# Designing a minibinder for a bacterial THAP4-like beta-barrel protein

A phenylalanine on one of the target's strands offers a broad aromatic surface, and it is our landmark in a site that mixes hydrophobic patches with glutamate-bearing loops. The target is a bacterial THAP4-like heme-binding beta-barrel domain-containing protein.

Here is the target sequence: MSQHLFIFSPGAWLGEGSIELNMSDEELGFFTKWTVSPPDSEGHIECLQEIQMKGLSETMHNRLVVSGQTPGGFTVQLENEPLGRVVGKGLISDKVIAWEFRIKELGFEGFEFYEKQEDGTYLMRAEFVTSDQFRTLIRGKVWQKAPTTTT

And here is our starting design, a helical minibinder of 85 residues: SRRFREFLRRLEGLSDIEFLRELLERLFEMSQEEMEEAVRAAAKRFGVSEKELEELLELVRRNPGDPGIAQFVIFYIMFMSARRR

The two are predicted to dock like this:
């Protein structure tokens, strides 16, 4: 747990990257901000992710809830008004935070993978798939906005 | 077309997840005009502003005949509409 801050500790992270669409050569750039809340009374951590696509004027919002942390894993829950709650599984290793979720009704699978670098930033990759024909590939990086404490 | 607009009207009575499922299952069969109408219907249902809808339609039009772009845009509309928990 202490080997990773990102979504497991209160704070803010900034990021940027690009989205590669399955049937198009077009890439969409984006900026993102993660705001990670202190654990609540049940130990759940709410993470708000804001995503601003370059060339689009409004910001997307994703709300994730992290719970059930162990040395090797956690539960992730995506809260989305049309979908309700989508529950997924997280994995933790020395260098990696990863999670996945599935929306069976849409045939959707999402995977996100964050690899910690020596400077404390993360290189991220994500893949979102509906049926075997539609894949969205995402590459990027995230870095901590607030100063790291020395304690 | 009239038939496609009747299809979209039938979706109005469904739950949000059923609406999305019906729309997404048919994207491969849609013409460019039908894909644009589907995007408009999703935007209307989930409360996307006219300015944002214009931007999303431009993305769809820049990639004509690509249902993967329309799918991305529909998911974008869904995630952008996330409001409160």
């Amino acid at each position: 747990m202490s080997q990773h801050l990102f979504i497991f500790s209160p704070g803010a992270w900034l990021g940027e990257g690009s989205i590669e669409l399955n049937m198009s050569d077009e890439e969409l750039g984006f900026f993102t901000k993660w705001t990670v809340s202190p654990p609540d009374s049940e130990g759940h951590i709410e993470c708000l992710q804001e995503i601003q696509m370059k060339g689009l004027s409004e910001t997307m919002h994703n709300r994730l809830v992290v719970s059930g942390q162990t040395p090797g894993g956690f539960t992730v829950q995506l809260e989305n008004e049309p979908l309700g709650r989508v529950v997924g599984k997280g994995l933790i290793s020395d260098k990696v935070i990863a999670w996945e979720f599935r929306i069976k009704e849409l045939g959707f699978e999402g995977f996100e993978f964050y690899e910690k670098q020596e400077d404390g930033t993360y290189l991220m990759r994500a893949e979102f798939v509906t049926s075997d024909q539609f894949r969205t590939l995402i590459r990027g990086k995230v870095w901590q906005k607030a100063p790291t404490t020395t304690t | 077309s009239r038939r496609f607009r009747e299809f979209l009207r039938r979706l109005e009575g469904l739950s949000d997840i059923e609406f999305l499922r019906e729309l997404l299952e048919r994207l491969f069969e849609m013409s460019q005009e039908e894909m644009e109408e589907a995007v408009r219907a999703a935007a209307k249902r989930f409360g996307v502003s006219e300015k944002e809808l214009e931007e999303l339609l431009e993305l769809v039009r820049r990639n004509p005949g690509d249902p993967g772009i329309a799918q991305f845009v529909i998911f974008y509309i869904m995630f952008m509409s996330a409001r409160r928990r």

The structures are all computed models, so take every effect on binding as a prediction rather than a measurement. The binder meets the target mainly through its second, fourth and fifth helices. Each step makes one or more mutations in the best binder so far, which we call the parent.

1. The variant with methionine in place of Lys51 and glycine in place of Asp66 is predicted to be a weaker binder. In the parent, Lys51 on helix 4 grazes the target's Ser57, and Asp66, in a loop, rests against the target's Met23. The variant has no reliable placement on the target, and we cannot separate the two mutations. We keep the parent.

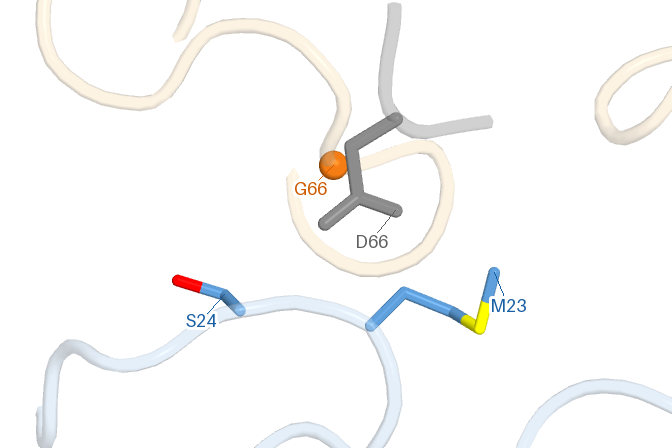
Glycine in place of Asp66 near the target's Met23 and Ser24, with the old side chain gray, the new residue orange and the target's residues blue. Only one of the repeated predictions is pictured each time, with dashes for its possible hydrogen bonds; the text follows the consensus of the predictions, so the two can differ.

2. With alanine in place of Arg84, the modelled association seems to hold. Neither side chain, near the end of helix 5, makes a lasting contact with the target, which probably explains the indifference. The binder's Phe72 loses its packing against the target's Met53 at no evident cost. The parent stays.

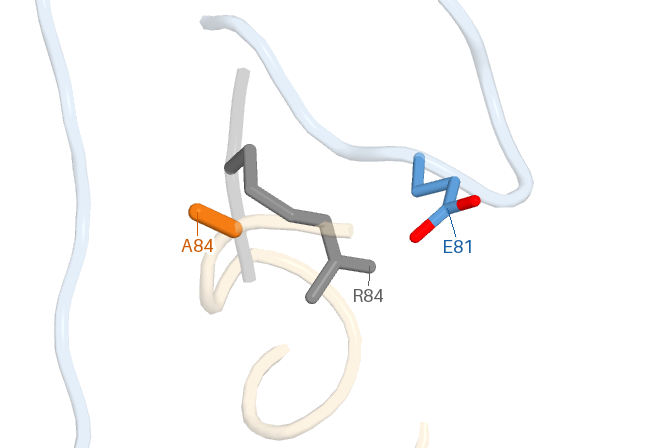
Alanine in place of Arg84, shown with the target's Glu81.

3. As far as predicted binding goes, arginine in place of Leu56 is detrimental. This helix 4 leucine lies against a target residue that happens also to be Leu56. A long, charged side chain plausibly fits badly in that hydrophobic contact, although the variant's position is too uncertain to show it. We drop the mutation.

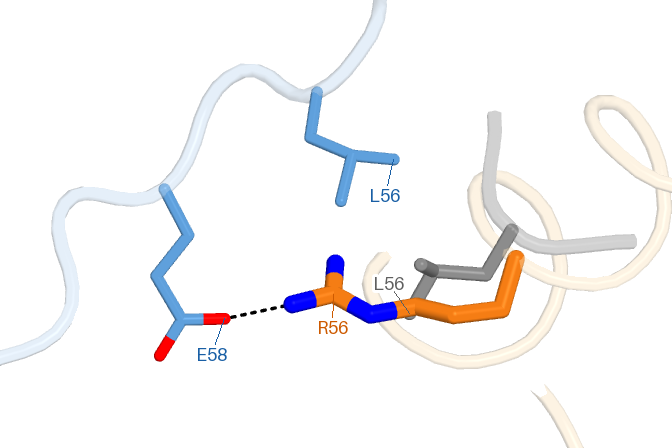
Arginine in place of the binder's Leu56, beside the target's Leu56 and Glu58.

4. For this binder, glycine in place of Asp66 together with phenylalanine in place of Met78 is expected to help binding. Gly66 only brushes the target's Met23, while Phe78 on helix 5 covers the target's Pro82 and Leu83, as methionine did. Helix 2 gains packing against the target's Leu106, Phe134 and Met23, though some contacts go, including the hydrogen bond from the binder's Gln71 to the target's Thr130. Better hydrophobic seating may explain the gain. Both mutations carry forward.

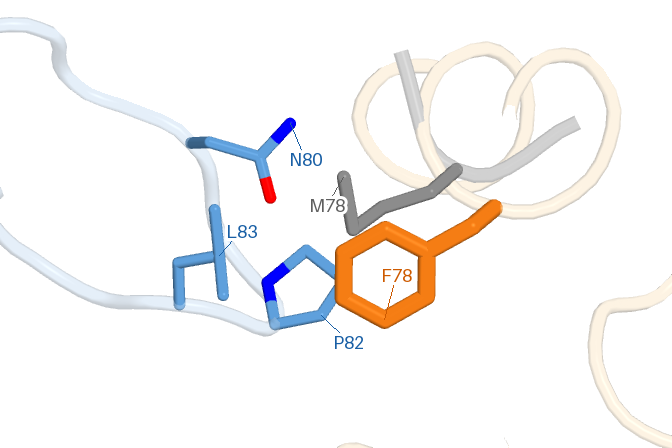
Phenylalanine in place of Met78, with the target's Asn80, Pro82 and Leu83.

5. Introduced together, tyrosine in place of Ile17, threonine in place of Ser81 and lysine in place of Arg85 lower the computed affinity. Ile17 on helix 2 nestles against the target's Leu83, Glu105 and Leu106, whereas the other two positions hardly engage. The bulky tyrosine is therefore the natural suspect, but we have no dependable complex to check. None is kept.

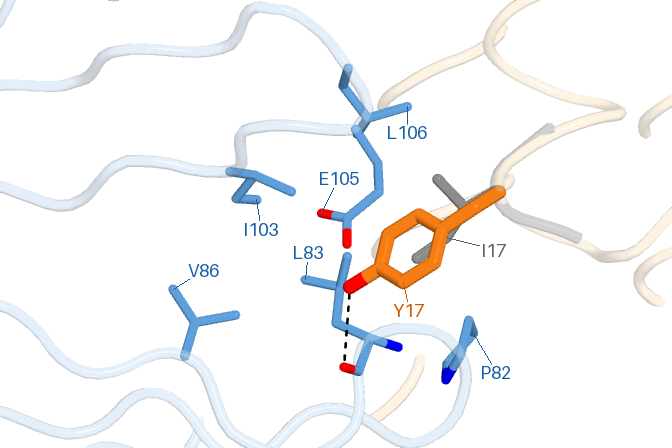
Tyrosine in place of Ile17, among target residues including Leu83, Glu105 and Leu106.

6. The variant with glutamine in place of Arg83 behaves in the model as an improved binder. Arginine, late in helix 5, simply leans on the target's His61. Glutamine hydrogen-bonds to the backbone of the target's Thr59 and His61 and packs against its Met60 and His61. An amide can both donate and accept hydrogen bonds, which seems to suit this stretch of main chain. This becomes the parent.

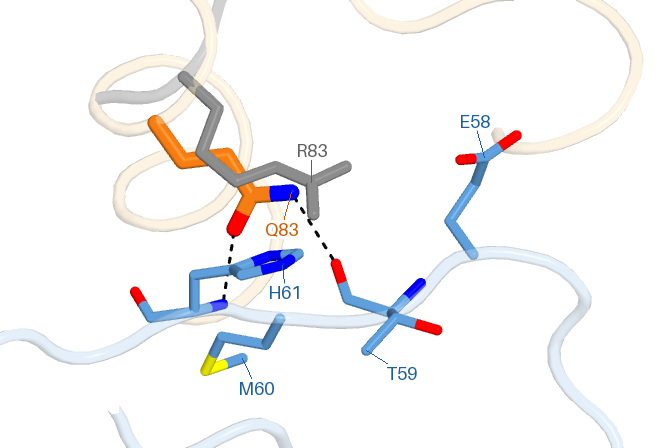
Glutamine in place of Arg83, alongside the target's Glu58 through His61.

7. With aspartate in place of Glu55, phenylalanine in place of Leu56 and asparagine in place of Arg62, the predicted association deteriorates sharply. In the parent, these helix 4 residues respectively hydrogen-bond to the target's Ser57, touch its Leu56 and form a salt bridge with its Glu26. The shorter polar side chains may fall short, and the ring may crowd its neighbours, but no clear binding arrangement emerges. The parent stands.

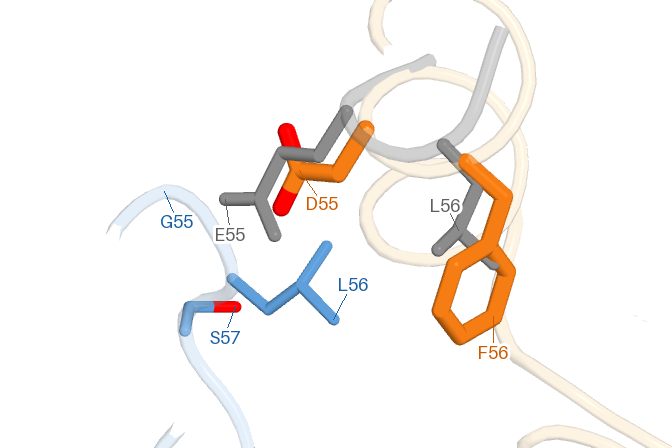
Aspartate in place of Glu55 and phenylalanine in place of Leu56, facing the target's Gly55, Leu56 and Ser57.

8. As far as modelled binding goes, tyrosine in place of Leu59 with arginine in place of Gly68 is highly detrimental. Leu59 sits against the target's Leu28, and Gly68, early in helix 5, lies close to the target's Leu21, Asn22, Met23 and Phe134. Both mutations add bulk where there may be little room. The variant cannot be placed with confidence, and we discard it.

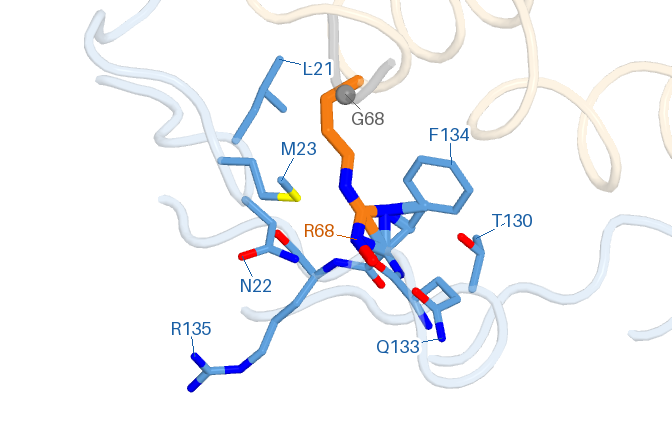
Arginine in place of Gly68, with target residues including Leu21, Asn22, Met23 and Phe134.

9. For this binder, aspartate in place of Arg62, leucine in place of Ile69 and arginine in place of Met80 are predicted to hinder binding severely. The parent's Ile69 contacts the target's Leu21, Ser24 and Leu28, and its Met80 lies along the target's Glu58 through Met60. Aspartate puts a negative charge where arginine paired with the target's Glu26. Repulsion is plausible, but without a trustworthy complex the blame stays shared. We keep none.

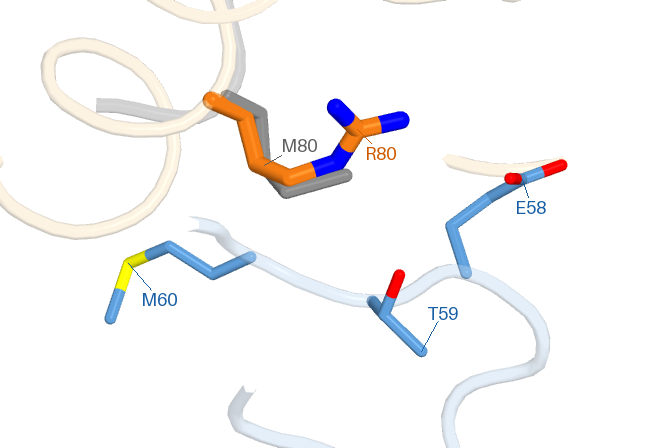
Arginine in place of Met80, beside the target's Glu58, Thr59 and Met60.

10. Introduced into the binder, aspartate in place of Gly66 reduces the predicted affinity. The restored aspartate actually touches more than glycine does, packing against the target's Met23 and Ser24 and hydrogen-bonding to the latter's backbone. Yet the binder's Leu27, Ile69 and Phe72 each lose hydrophobic packing. This isolated reversal suggests that glycine lets the loop seat the helices better, and it casts suspicion on Met51 in step 1. Gly66 stays.

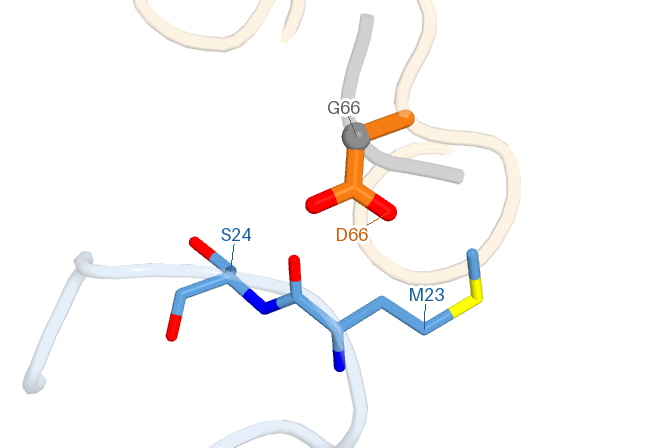
Aspartate in place of Gly66, near the target's Met23 and Ser24.

11. The variant with histidine in place of Gln83 is computed to be a poorer binder. Histidine still touches and hydrogen-bonds to the target's His61, but glutamine's bonds to the target backbone are gone, as is its contact with the target's Met60. The rigid ring apparently cannot match the amide's geometry, so we retain glutamine.

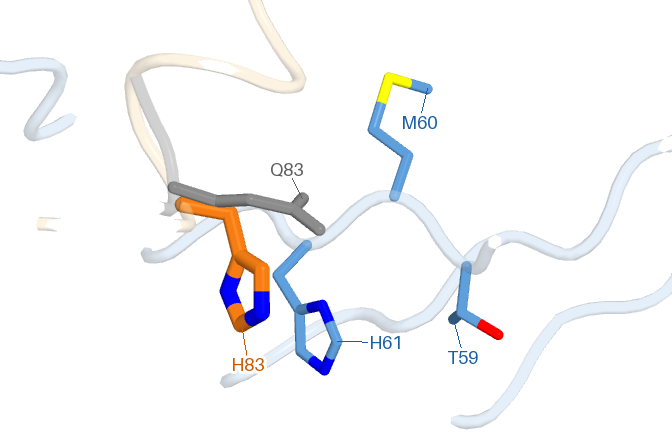
Histidine in place of Gln83, with the target's Thr59, Met60 and His61.

12. With glutamate in place of Arg21 and methionine in place of Phe78, the modelled association deteriorates greatly. The contacts do little to explain it. Either residue at position 21 only skims the target's Glu105 and Leu106, and methionine keeps the packing against the target's Pro82 and Leu83. Charge repulsion from the target's Glu105, which needs no direct contact, is one possibility. The parent is unchanged.

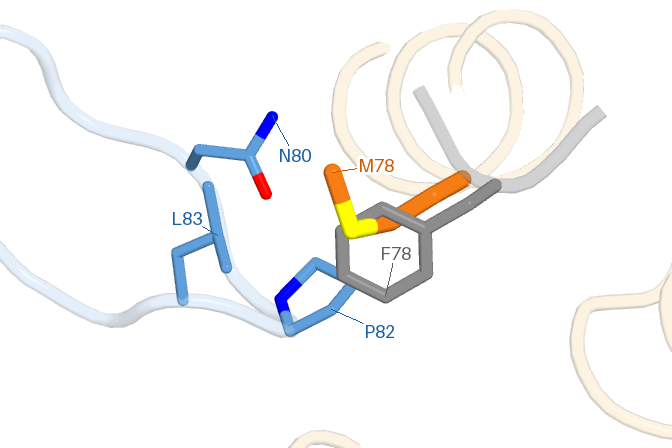
Methionine in place of Phe78, beside the target's Asn80, Pro82 and Leu83.

13. As far as binding the target goes, isoleucine in place of Tyr76 is predicted to be very damaging. This helix 5 tyrosine presses against the target's Leu56 and Met60 and hydrogen-bonds to the backbone of its Glu58. Isoleucine has neither the reach nor the hydroxyl, and the variant finds no convincing fit. Hydrophobicity alone seems insufficient here, and Tyr76 remains.

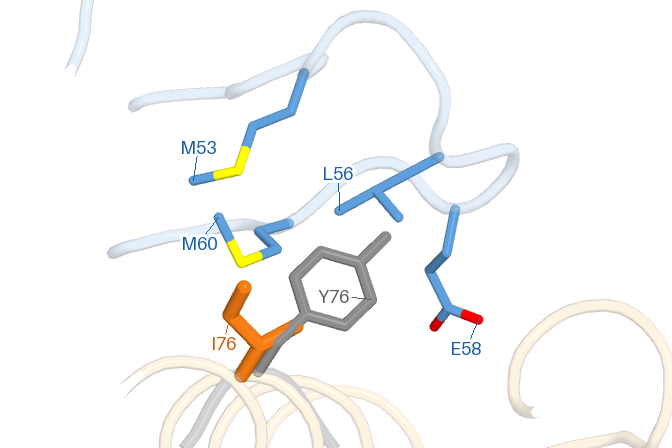
Isoleucine in place of Tyr76, among the target's Met53, Leu56, Glu58 and Met60.

14. For this binder, leucine in place of Glu52 helps predicted binding. The glutamate on helix 4 sits close to the target's Glu58, acid against acid. Leucine keeps the packing and presumably relieves the repulsion. The binder's Ser49 now hydrogen-bonds to that same Glu58, while its Lys51 and Phe72 gain contact with the target's Ser57 and Ile19, respectively. We carry Leu52 forward.

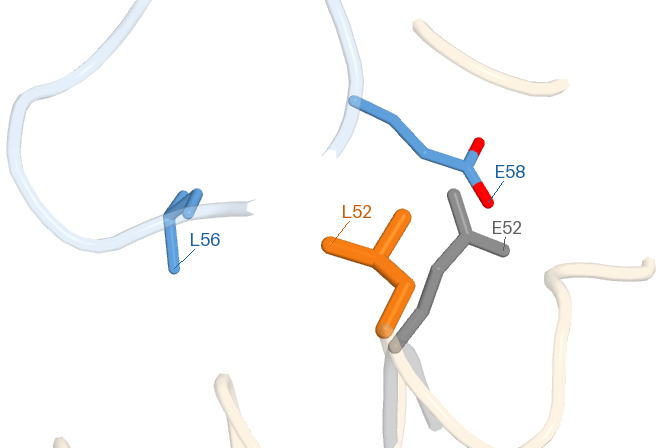
Leucine in place of Glu52, facing the target's Leu56 and Glu58.

15. Introduced together, glycine in place of Pro67, histidine in place of Phe78 and glutamate in place of Ser81 give a much lower computed affinity. Proline's packing against the target's Met23 and Phe134 dwindles to a faint touch on the latter. His78 makes no lasting contact, although the binder's new Glu81 reaches the target's Pro82. Helix 5 seems to lose hydrophobic support at both ends, and we leave all three behind.

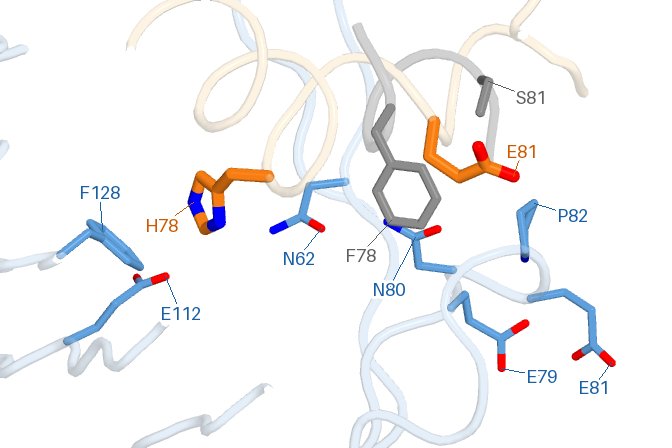
Histidine in place of Phe78 and glutamate in place of Ser81 near the target's Asn80, Glu81 and Pro82, with the old binder laid onto the new pose.

16. The variant with methionine in place of Phe28, histidine in place of Gln71 and glycine in place of Ala82 is predicted to be a stronger binder. Met28 keeps contact with the target's Met23 and Phe134 but releases its Gln133. His71 stays against that Phe134 and adds a hydrogen bond to the target's Thr130. Gly82 eases off the target's Pro82, and the backbone of the binder's Phe79 gains a hydrogen bond to the target's Asn80. The new bonds may help, though no mutation earns the credit alone. All three enter the parent.

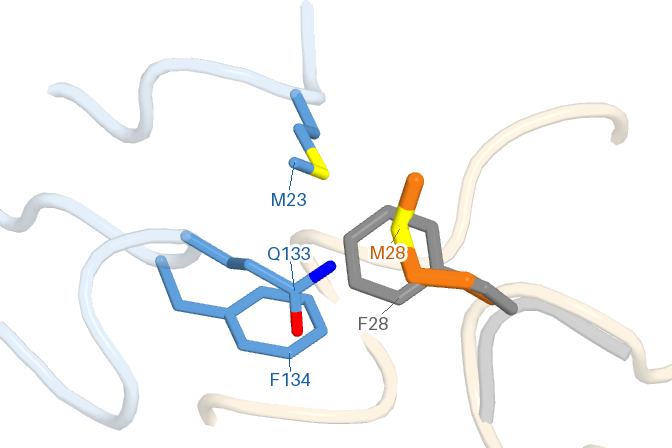
Methionine in place of Phe28, with the target's Met23, Gln133 and Phe134.

17. With methionine in place of both Phe78 and Phe79, the computed association seems to hold. Met78 still covers the target's Pro82 and Leu83, while Met79 keeps the target's Met60 but loses its Asn80 and Leu83. New packing may compensate, as the binder's Asp16 and Phe46 reach the target's Pro82 and its His71 settles against the target's Thr130. We stay with the parent.

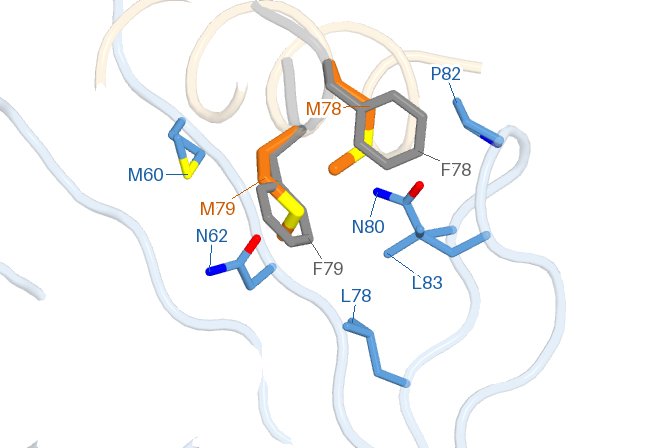
Methionine in place of Phe78 and Phe79, near target residues including Met60, Asn80, Pro82 and Leu83.

18. As far as predicted binding goes, alanine in place of Pro67, methionine in place of Phe78 and leucine in place of Met80 are jointly neutral. Ala67 scarcely reaches the target's Met23 and Phe134, and Leu80 retains the target's Glu58 and Met60 but not its Thr59. Met78 packs as phenylalanine did. The gains of step 17 recur, perhaps offsetting these losses and those at the binder's Leu20 and Ser49. Methionine at 78 again appears tolerable, which points toward Glu21 as the trouble in step 12. The parent stays.

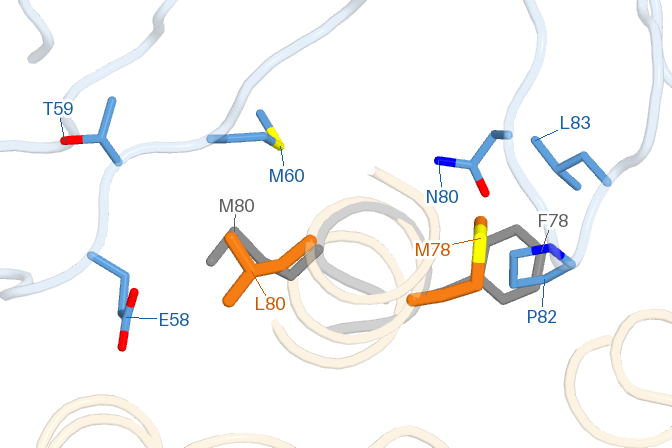
Leucine in place of Met80 and methionine in place of Phe78, with target residues including Glu58, Met60, Pro82 and Leu83.

The best design overall is thus the one from step 16, predicted to bind far better than the start and with a confidently modelled interface. Its mutations give it Met28, Leu52, Gly66, His71, Phe78, Gly82 and Gln83.

Here is its sequence: SRRFREFLRRLEGLSDIEFLRELLERLMEMSQEEMEEAVRAAAKRFGVSEKLLEELLELVRRNPGGPGIAHFVIFYIFFMSGQRR

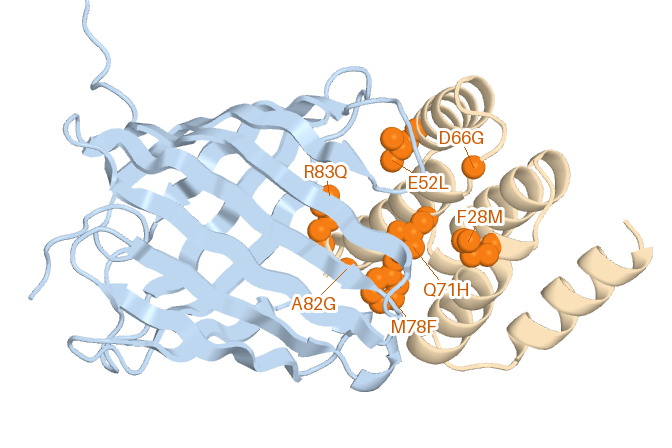
The whole final complex, with the target pale blue, the binder pale orange and the side chains that differ from the start as orange spheres.

So what does this target want? The predictions favor a broad hydrophobic face on the binder's helix 5, built from Ile69, Phe72, Phe75, Tyr76, Phe78 and Phe79. Tyrosine at 76 supplies both packing and a hydrogen bond, while methionine appears acceptable at 78 and 79. Helix 2 extends that face, with Ile17 and Leu20 on the target's Leu106, and Leu27 and Met28 on the target's Phe134, our landmark.

Along the target's loops, single mutations support leucine at binder positions 52 and 56, glycine at 66, and glutamine at 83 to bond with the target backbone. The models also favor keeping the polar contacts of the binder's Glu55, Arg62 and His71, though that evidence comes from combined mutations.

They disfavor an acid facing the target's Glu58, and probably its Glu26 or Glu105 as well. In the binder, they also argue against arginine at 56, a short branched side chain at 76 and, less certainly, added bulk at 17, 59 or 68 or a polar ring at 78.